Scientist: The target is a BTB domain-containing protein from Brassicaceae.

Target sequence: MATPTNKEHFSGGLAKVLAEKWQVDVMLKAKNSDEGSAISAHKLILASRSEVFKNMFELDEFKTSTKHVETITLSEMKHEELEAFVEFICSDGSMLSANVKQHARSLYLAADKYEILHLRDLCMQNRAYIFSEFVEFS

Starting binder: SSARAKRQLTQFLRNMGYSEEQVRIIVRLLEILVKLRKSPEVEKYKREFEEYLEKEKGKLDDATVEILINIFNRVLEQKRRAQ

Colleague: All structures and binding effects here are inferred by computation, not observed.

Scientist: What do E66V and I67Y do in the binder's fourth helix?

Colleague: The variant ranks about the same and is not kept. Val66 loses Glu66's contact with target Met124. Tyr67 also leaves Met124 but, like isoleucine, lies against target Arg127, Ala128 and Phe131, suggesting room for a ring.

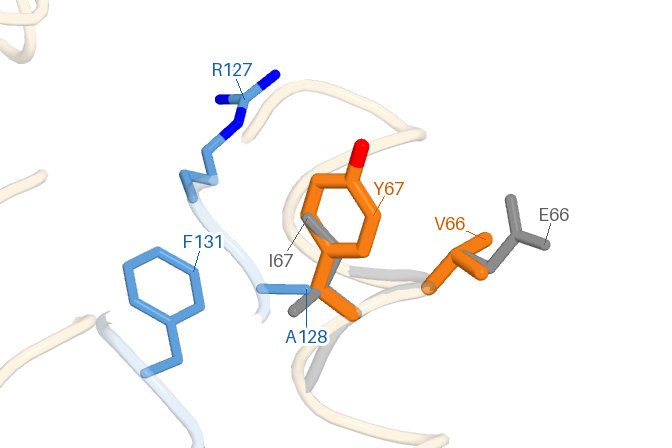
I67Y and E66V near target Arg127, Ala128 and Phe131, with old side chains gray, new ones orange and target residues blue. Here and below, any dashes link polar atoms that lie close in one sampled model; the text goes by what most predictions agree on, which may be fewer bonds.

Scientist: And L30F, in the second helix?

Colleague: Its predicted effect is negative, so leucine stays. Leu30 nestles among target Phe131, Phe134 and Val135, whereas the variant cannot be placed reliably on the target. Phenylalanine may be too bulky for this hydrophobic spot.

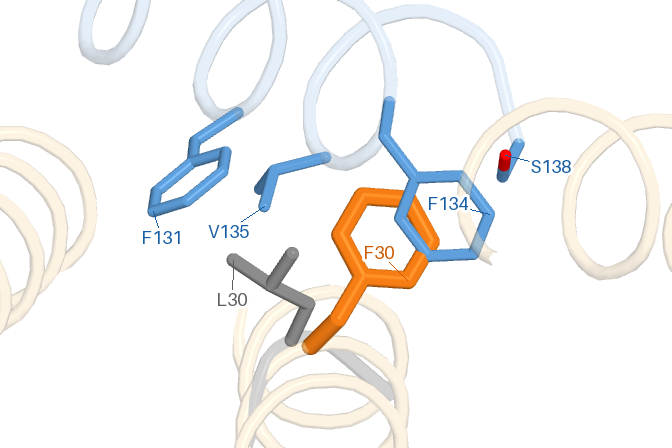
L30F laid onto the earlier pose, beside target Phe131, Phe134, Val135 and Ser138.

Scientist: What about L68M, in the fourth helix?

Colleague: Predicted affinity is essentially unchanged, and the parent sequence stands. Leu68 only grazes target Phe131; the longer, flexible methionine rests against it, to no evident benefit.

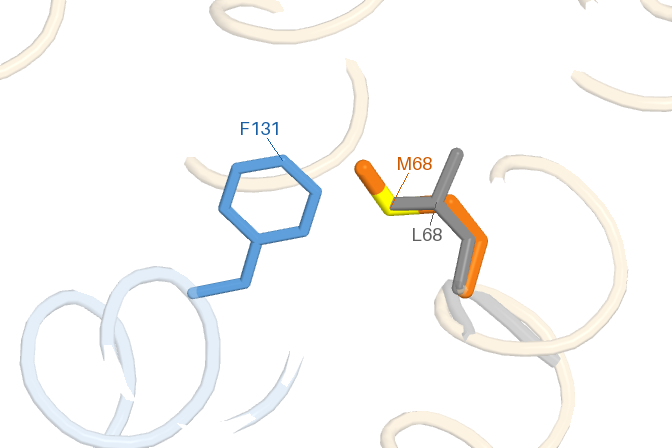
L68M beside target Phe131.

Scientist: How does L33M fare with I67Q?

Colleague: It ranks level with the parent sequence and is set aside. In the second helix, Met33 touches target Val135 as leucine does. Gln67 gives up target Met124 and Phe131 but hydrogen-bonds to Arg127, perhaps trading nonpolar contact for polar.

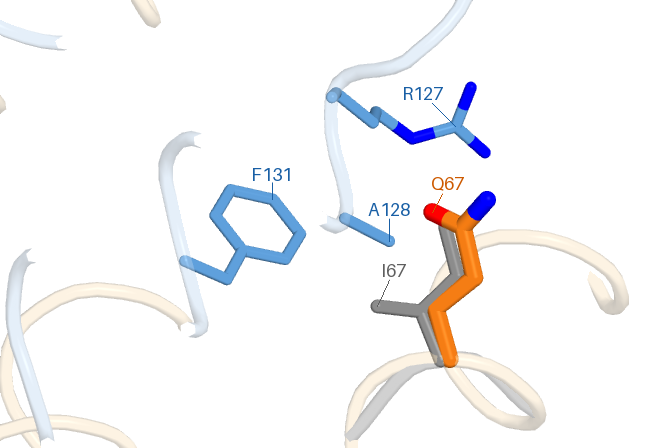
I67Q beside target Arg127, Ala128 and Phe131.

Scientist: What happens with A5R and F12Q, in the first helix?

Colleague: The pair is expected to enhance affinity and becomes the parent sequence. Ala5 touches only target Phe134; the long Arg5 also reaches Phe137 and Ser138, hydrogen-bonding to the Phe137 backbone. Gln12 loses most of phenylalanine's contact with target Ile130. Elsewhere, binder Ala63 gains target Met124, and binder Thr64 gains Phe131. Arginine's reach is a plausible explanation, but neither change is isolated.

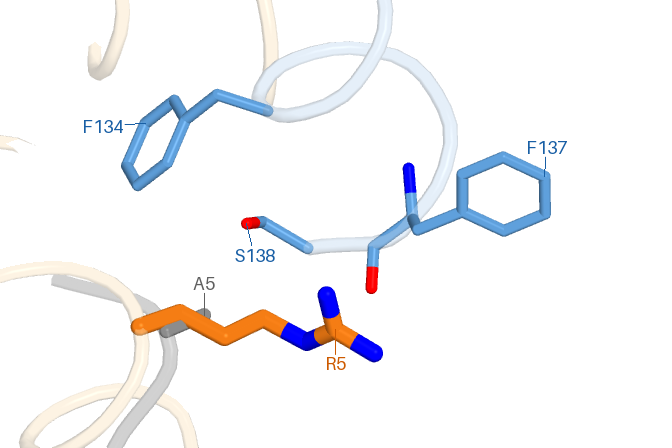
A5R beside target Phe134, Phe137 and Ser138.

Scientist: And L33E with E66D?

Colleague: The predicted effect is neutral, so neither is adopted. Glu33 still meets target Val135, presumably through its nonpolar stem. The shorter Asp66 loses target Met124, a contact that again looks dispensable.

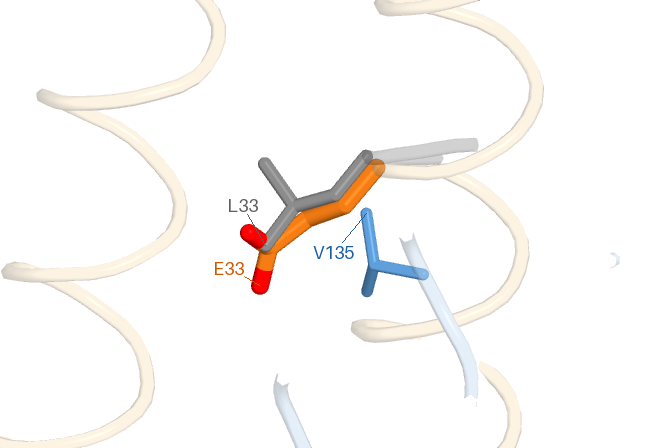
L33E beside target Val135.

Scientist: Does G58S matter, in the third helix?

Colleague: The ranking hardly moves, and glycine stays. Neither residue makes lasting contact with the target.

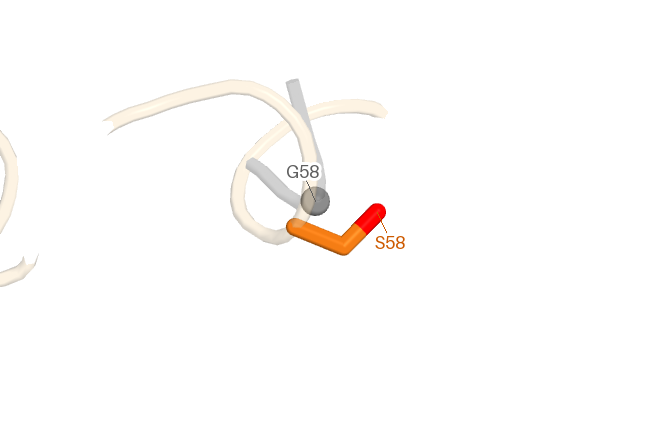
G58S, with no target residue close enough to draw.

Scientist: What about R5Q with R37G?

Colleague: This variant ranks about the same and is not carried forward. Gln5 keeps target Phe134 and the hydrogen bond to the Phe137 backbone, and adds one to Ser138, so positive charge seems unnecessary here. In the second helix, Gly37 forfeits arginine's hydrogen bonds to the backbone of target Val135, Glu136 and Ser138. Those bonds may contribute little, or Gln5 may compensate.

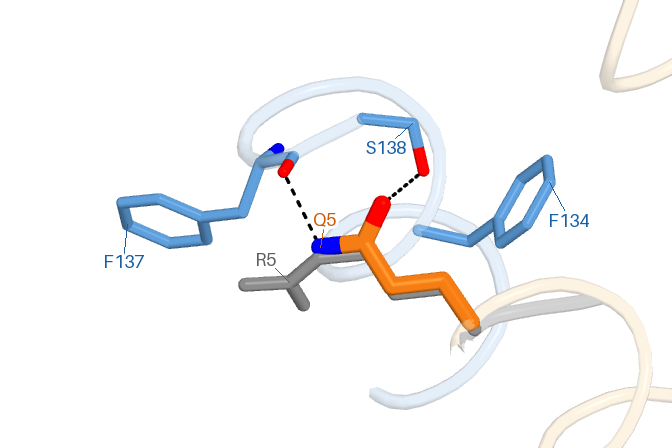
R5Q beside target Phe134, Phe137 and Ser138.

Scientist: How do I26L and D61N do?

Colleague: They are expected to reduce affinity and are dropped. Leu26, in the second helix, keeps isoleucine's contact with target Phe131. Asp61, in the loop before the fourth helix, forms salt bridges with target Arg105 and Arg127, while neutral Asn61 only brushes Arg127. Binder Met16 also loses backbone hydrogen bonds to target Gln102 and Ser106. The missing charge is the likelier cause, though Leu26 could contribute.

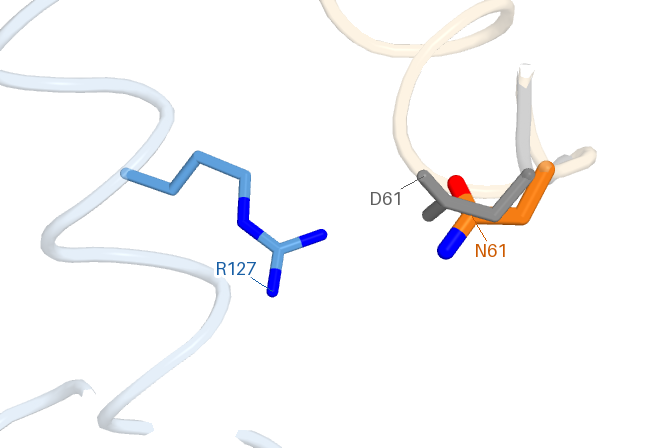
D61N beside target Arg127.

Scientist: And D61E alone?

Colleague: The predicted effect is positive, and Glu61 joins the parent sequence. It retains the salt bridges to target Arg105 and Arg127, while binder Thr64 loses contact with target Phe131. The contacts don't explain the gain, though the longer side chain may meet the arginines at a better angle.

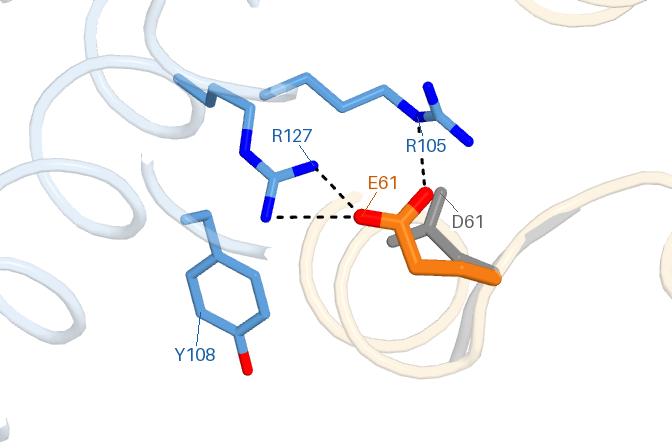
D61E beside target Arg105, Tyr108 and Arg127.

Scientist: What comes of Q22M with R74N?

Colleague: The variant ranks better and becomes the parent sequence. In the second helix, Gln22 scarcely reaches target Arg105, whereas Met22 lies against it, as suits arginine's nonpolar stem. In the fourth, Asn74 gives up arginine's hydrogen bond to target Ser132. Binder Gln12 also settles against target Ile130. The credit cannot be assigned to either change alone.

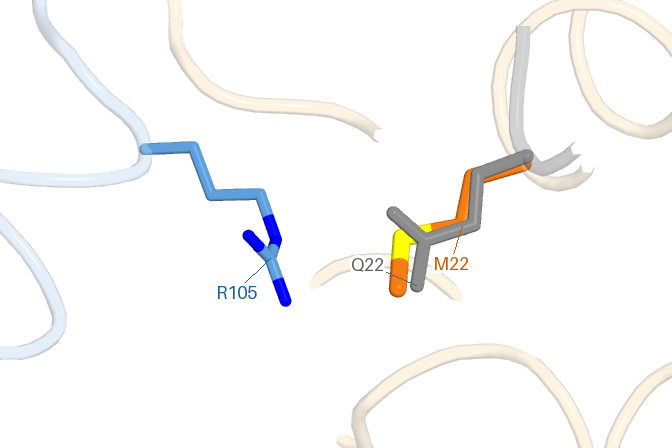
Q22M beside target Arg105.

Scientist: And R24E with I71T?

Colleague: No real shift in affinity is predicted, so neither is kept. Binder position 24, in the second helix, stays clear of the target with either charge. Ile71, in the fourth, sits against target Phe131, Ser132 and Val135, which the smaller, polar threonine only skims. Binder Tyr18 also loses its contact with Phe131.

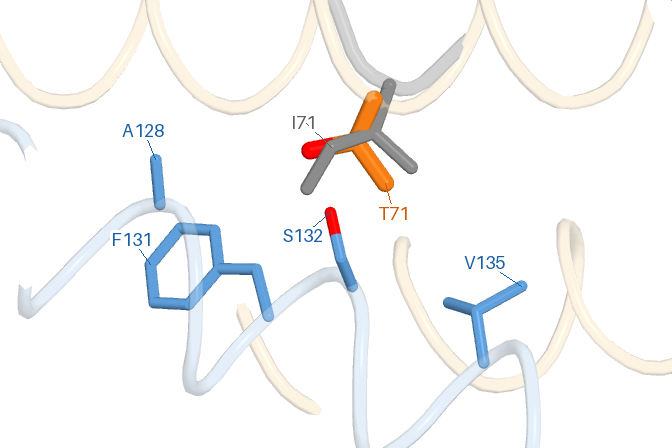
I71T beside target Ala128, Phe131, Ser132 and Val135.

Scientist: Suppose I71T comes with N74R?

Colleague: That ranks about the same, leaving the parent sequence in place. Arg74 restores the hydrogen bond to target Ser132, while Thr71 again makes only light contact and binder Val34 loses target Val135. These could offset each other, but there is no clear preference for asparagine at 74.

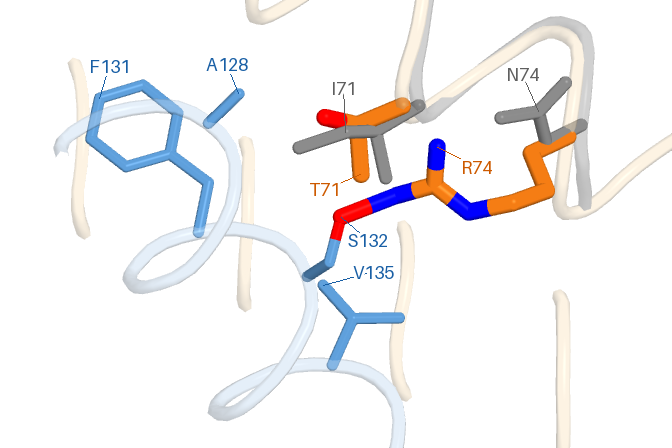
I71T and N74R near target Ala128, Phe131, Ser132 and Val135.

Scientist: What about M22D with I71T?

Colleague: The predicted effect is neutral, and both are set aside. Thr71 behaves as before. Asp22 loses methionine's contact with target Arg105 and forms no salt bridge despite its charge. That weakens the case that Met22's contact explains the earlier gain.

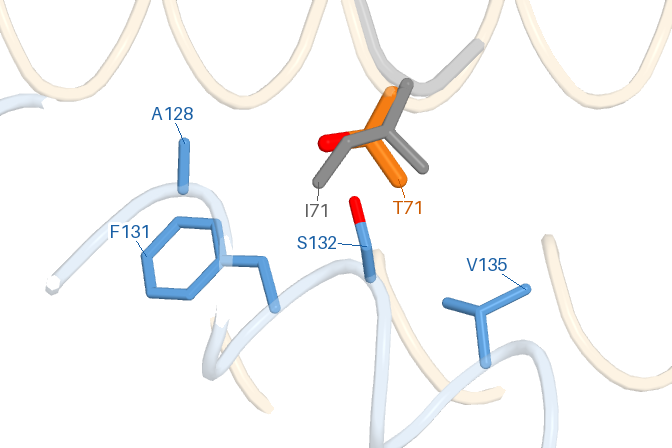
I71T beside target Ala128, Phe131, Ser132 and Val135.

Scientist: And L53V with I71T?

Colleague: The ranking holds steady, and the parent sequence stays. Neither leucine nor valine at 53, in the third helix, engages the target. Thr71 again loosens contact with target Phe131, Ser132 and Val135, so close packing from this position appears optional.

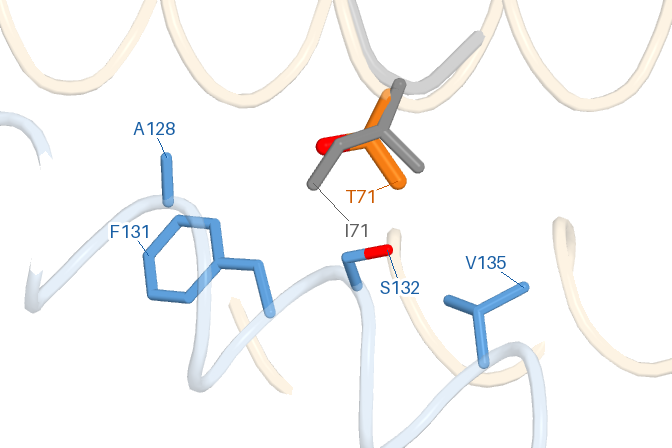
I71T beside target Ala128, Phe131, Ser132 and Val135.

Scientist: How do E50W and F72L fare?

Colleague: They leave predicted affinity about where it is and are not adopted. These positions, in the binder's third and fourth helices, make no stable target contact before or after, which probably explains why adding or removing a ring matters little.

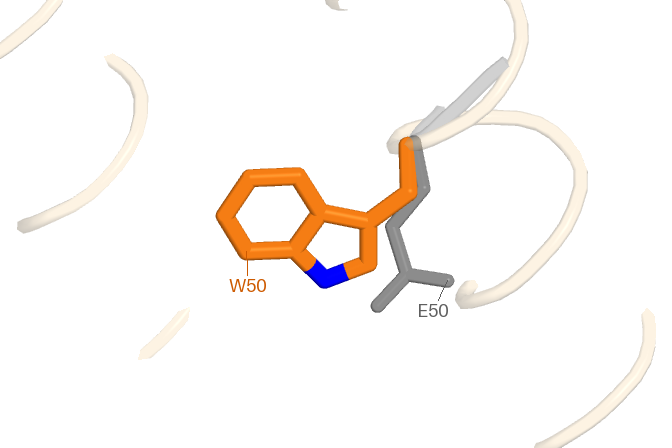
E50W, with no target residue close enough to draw.

Scientist: What about R37P with I67A?

Colleague: The variant ranks far worse and is rejected. Pro37 loses arginine's contacts with target Val135, Glu136 and Ser138. Ala67 keeps target Phe131 but no longer reaches Met124, Arg127 or Ala128. Binder Gln12, Leu13 and Asn15 lose contacts too. Since glycine at 37 is tolerated in another variant, proline may do harm by distorting the helix. Alanine may also leave a gap that isoleucine, tyrosine and glutamine fill. The two effects cannot be separated.

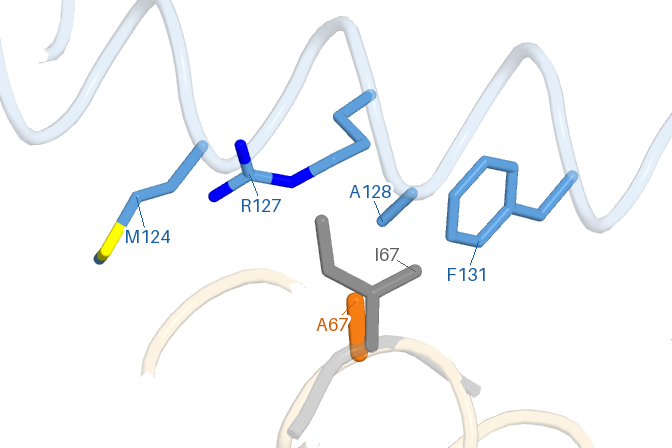
I67A beside target Met124, Arg127, Ala128 and Phe131.

Scientist: Which design is best overall?

Colleague: The one carrying A5R, F12Q, Q22M, D61E and R74N. It ranks far better than the start, with a confidently predicted interface.

Final binder: SSARRKRQLTQQLRNMGYSEEMVRIIVRLLEILVKLRKSPEVEKYKREFEEYLEKEKGKLEDATVEILINIFNNVLEQKRRAQ

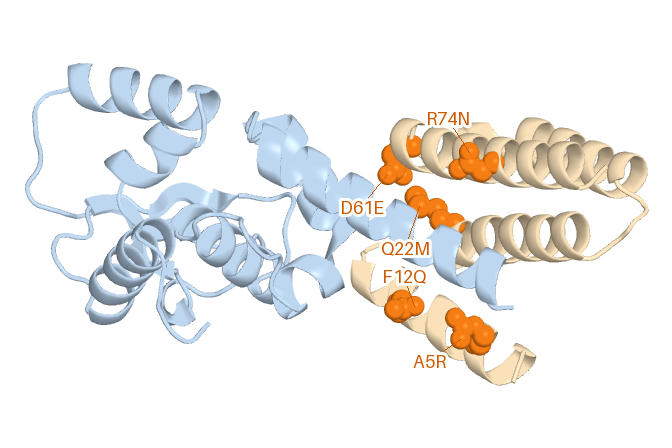
The final complex, with the target pale blue, the binder pale orange and side chains differing from the start as orange spheres.

Scientist: So what does this target want from a binder?

Colleague: The predictions favor an acidic residue at binder position 61, glutamate over aspartate, facing target Arg105 and Arg127. They also favor nonpolar cover for target Phe131, Phe134 and Val135, with leucine at 30 and a side chain of some size at 67. Binder Leu9, Leu13 and Val34 complete that cover, and Met16 to Tyr18 add hydrogen bonds, though none of these is varied.

At binder position 5, a long hydrogen-bonding side chain, arginine or glutamine, appears to suit target Phe137 and Ser138. Met22 and Asn74 help as a pair, but neither looks essential, and positions 33, 66, 68 and 71 tolerate the changes tried. The predictions argue against phenylalanine at 30 and, with the caveat that each comes paired with another change, against losing the charge at 61, proline at 37 and alanine at 67.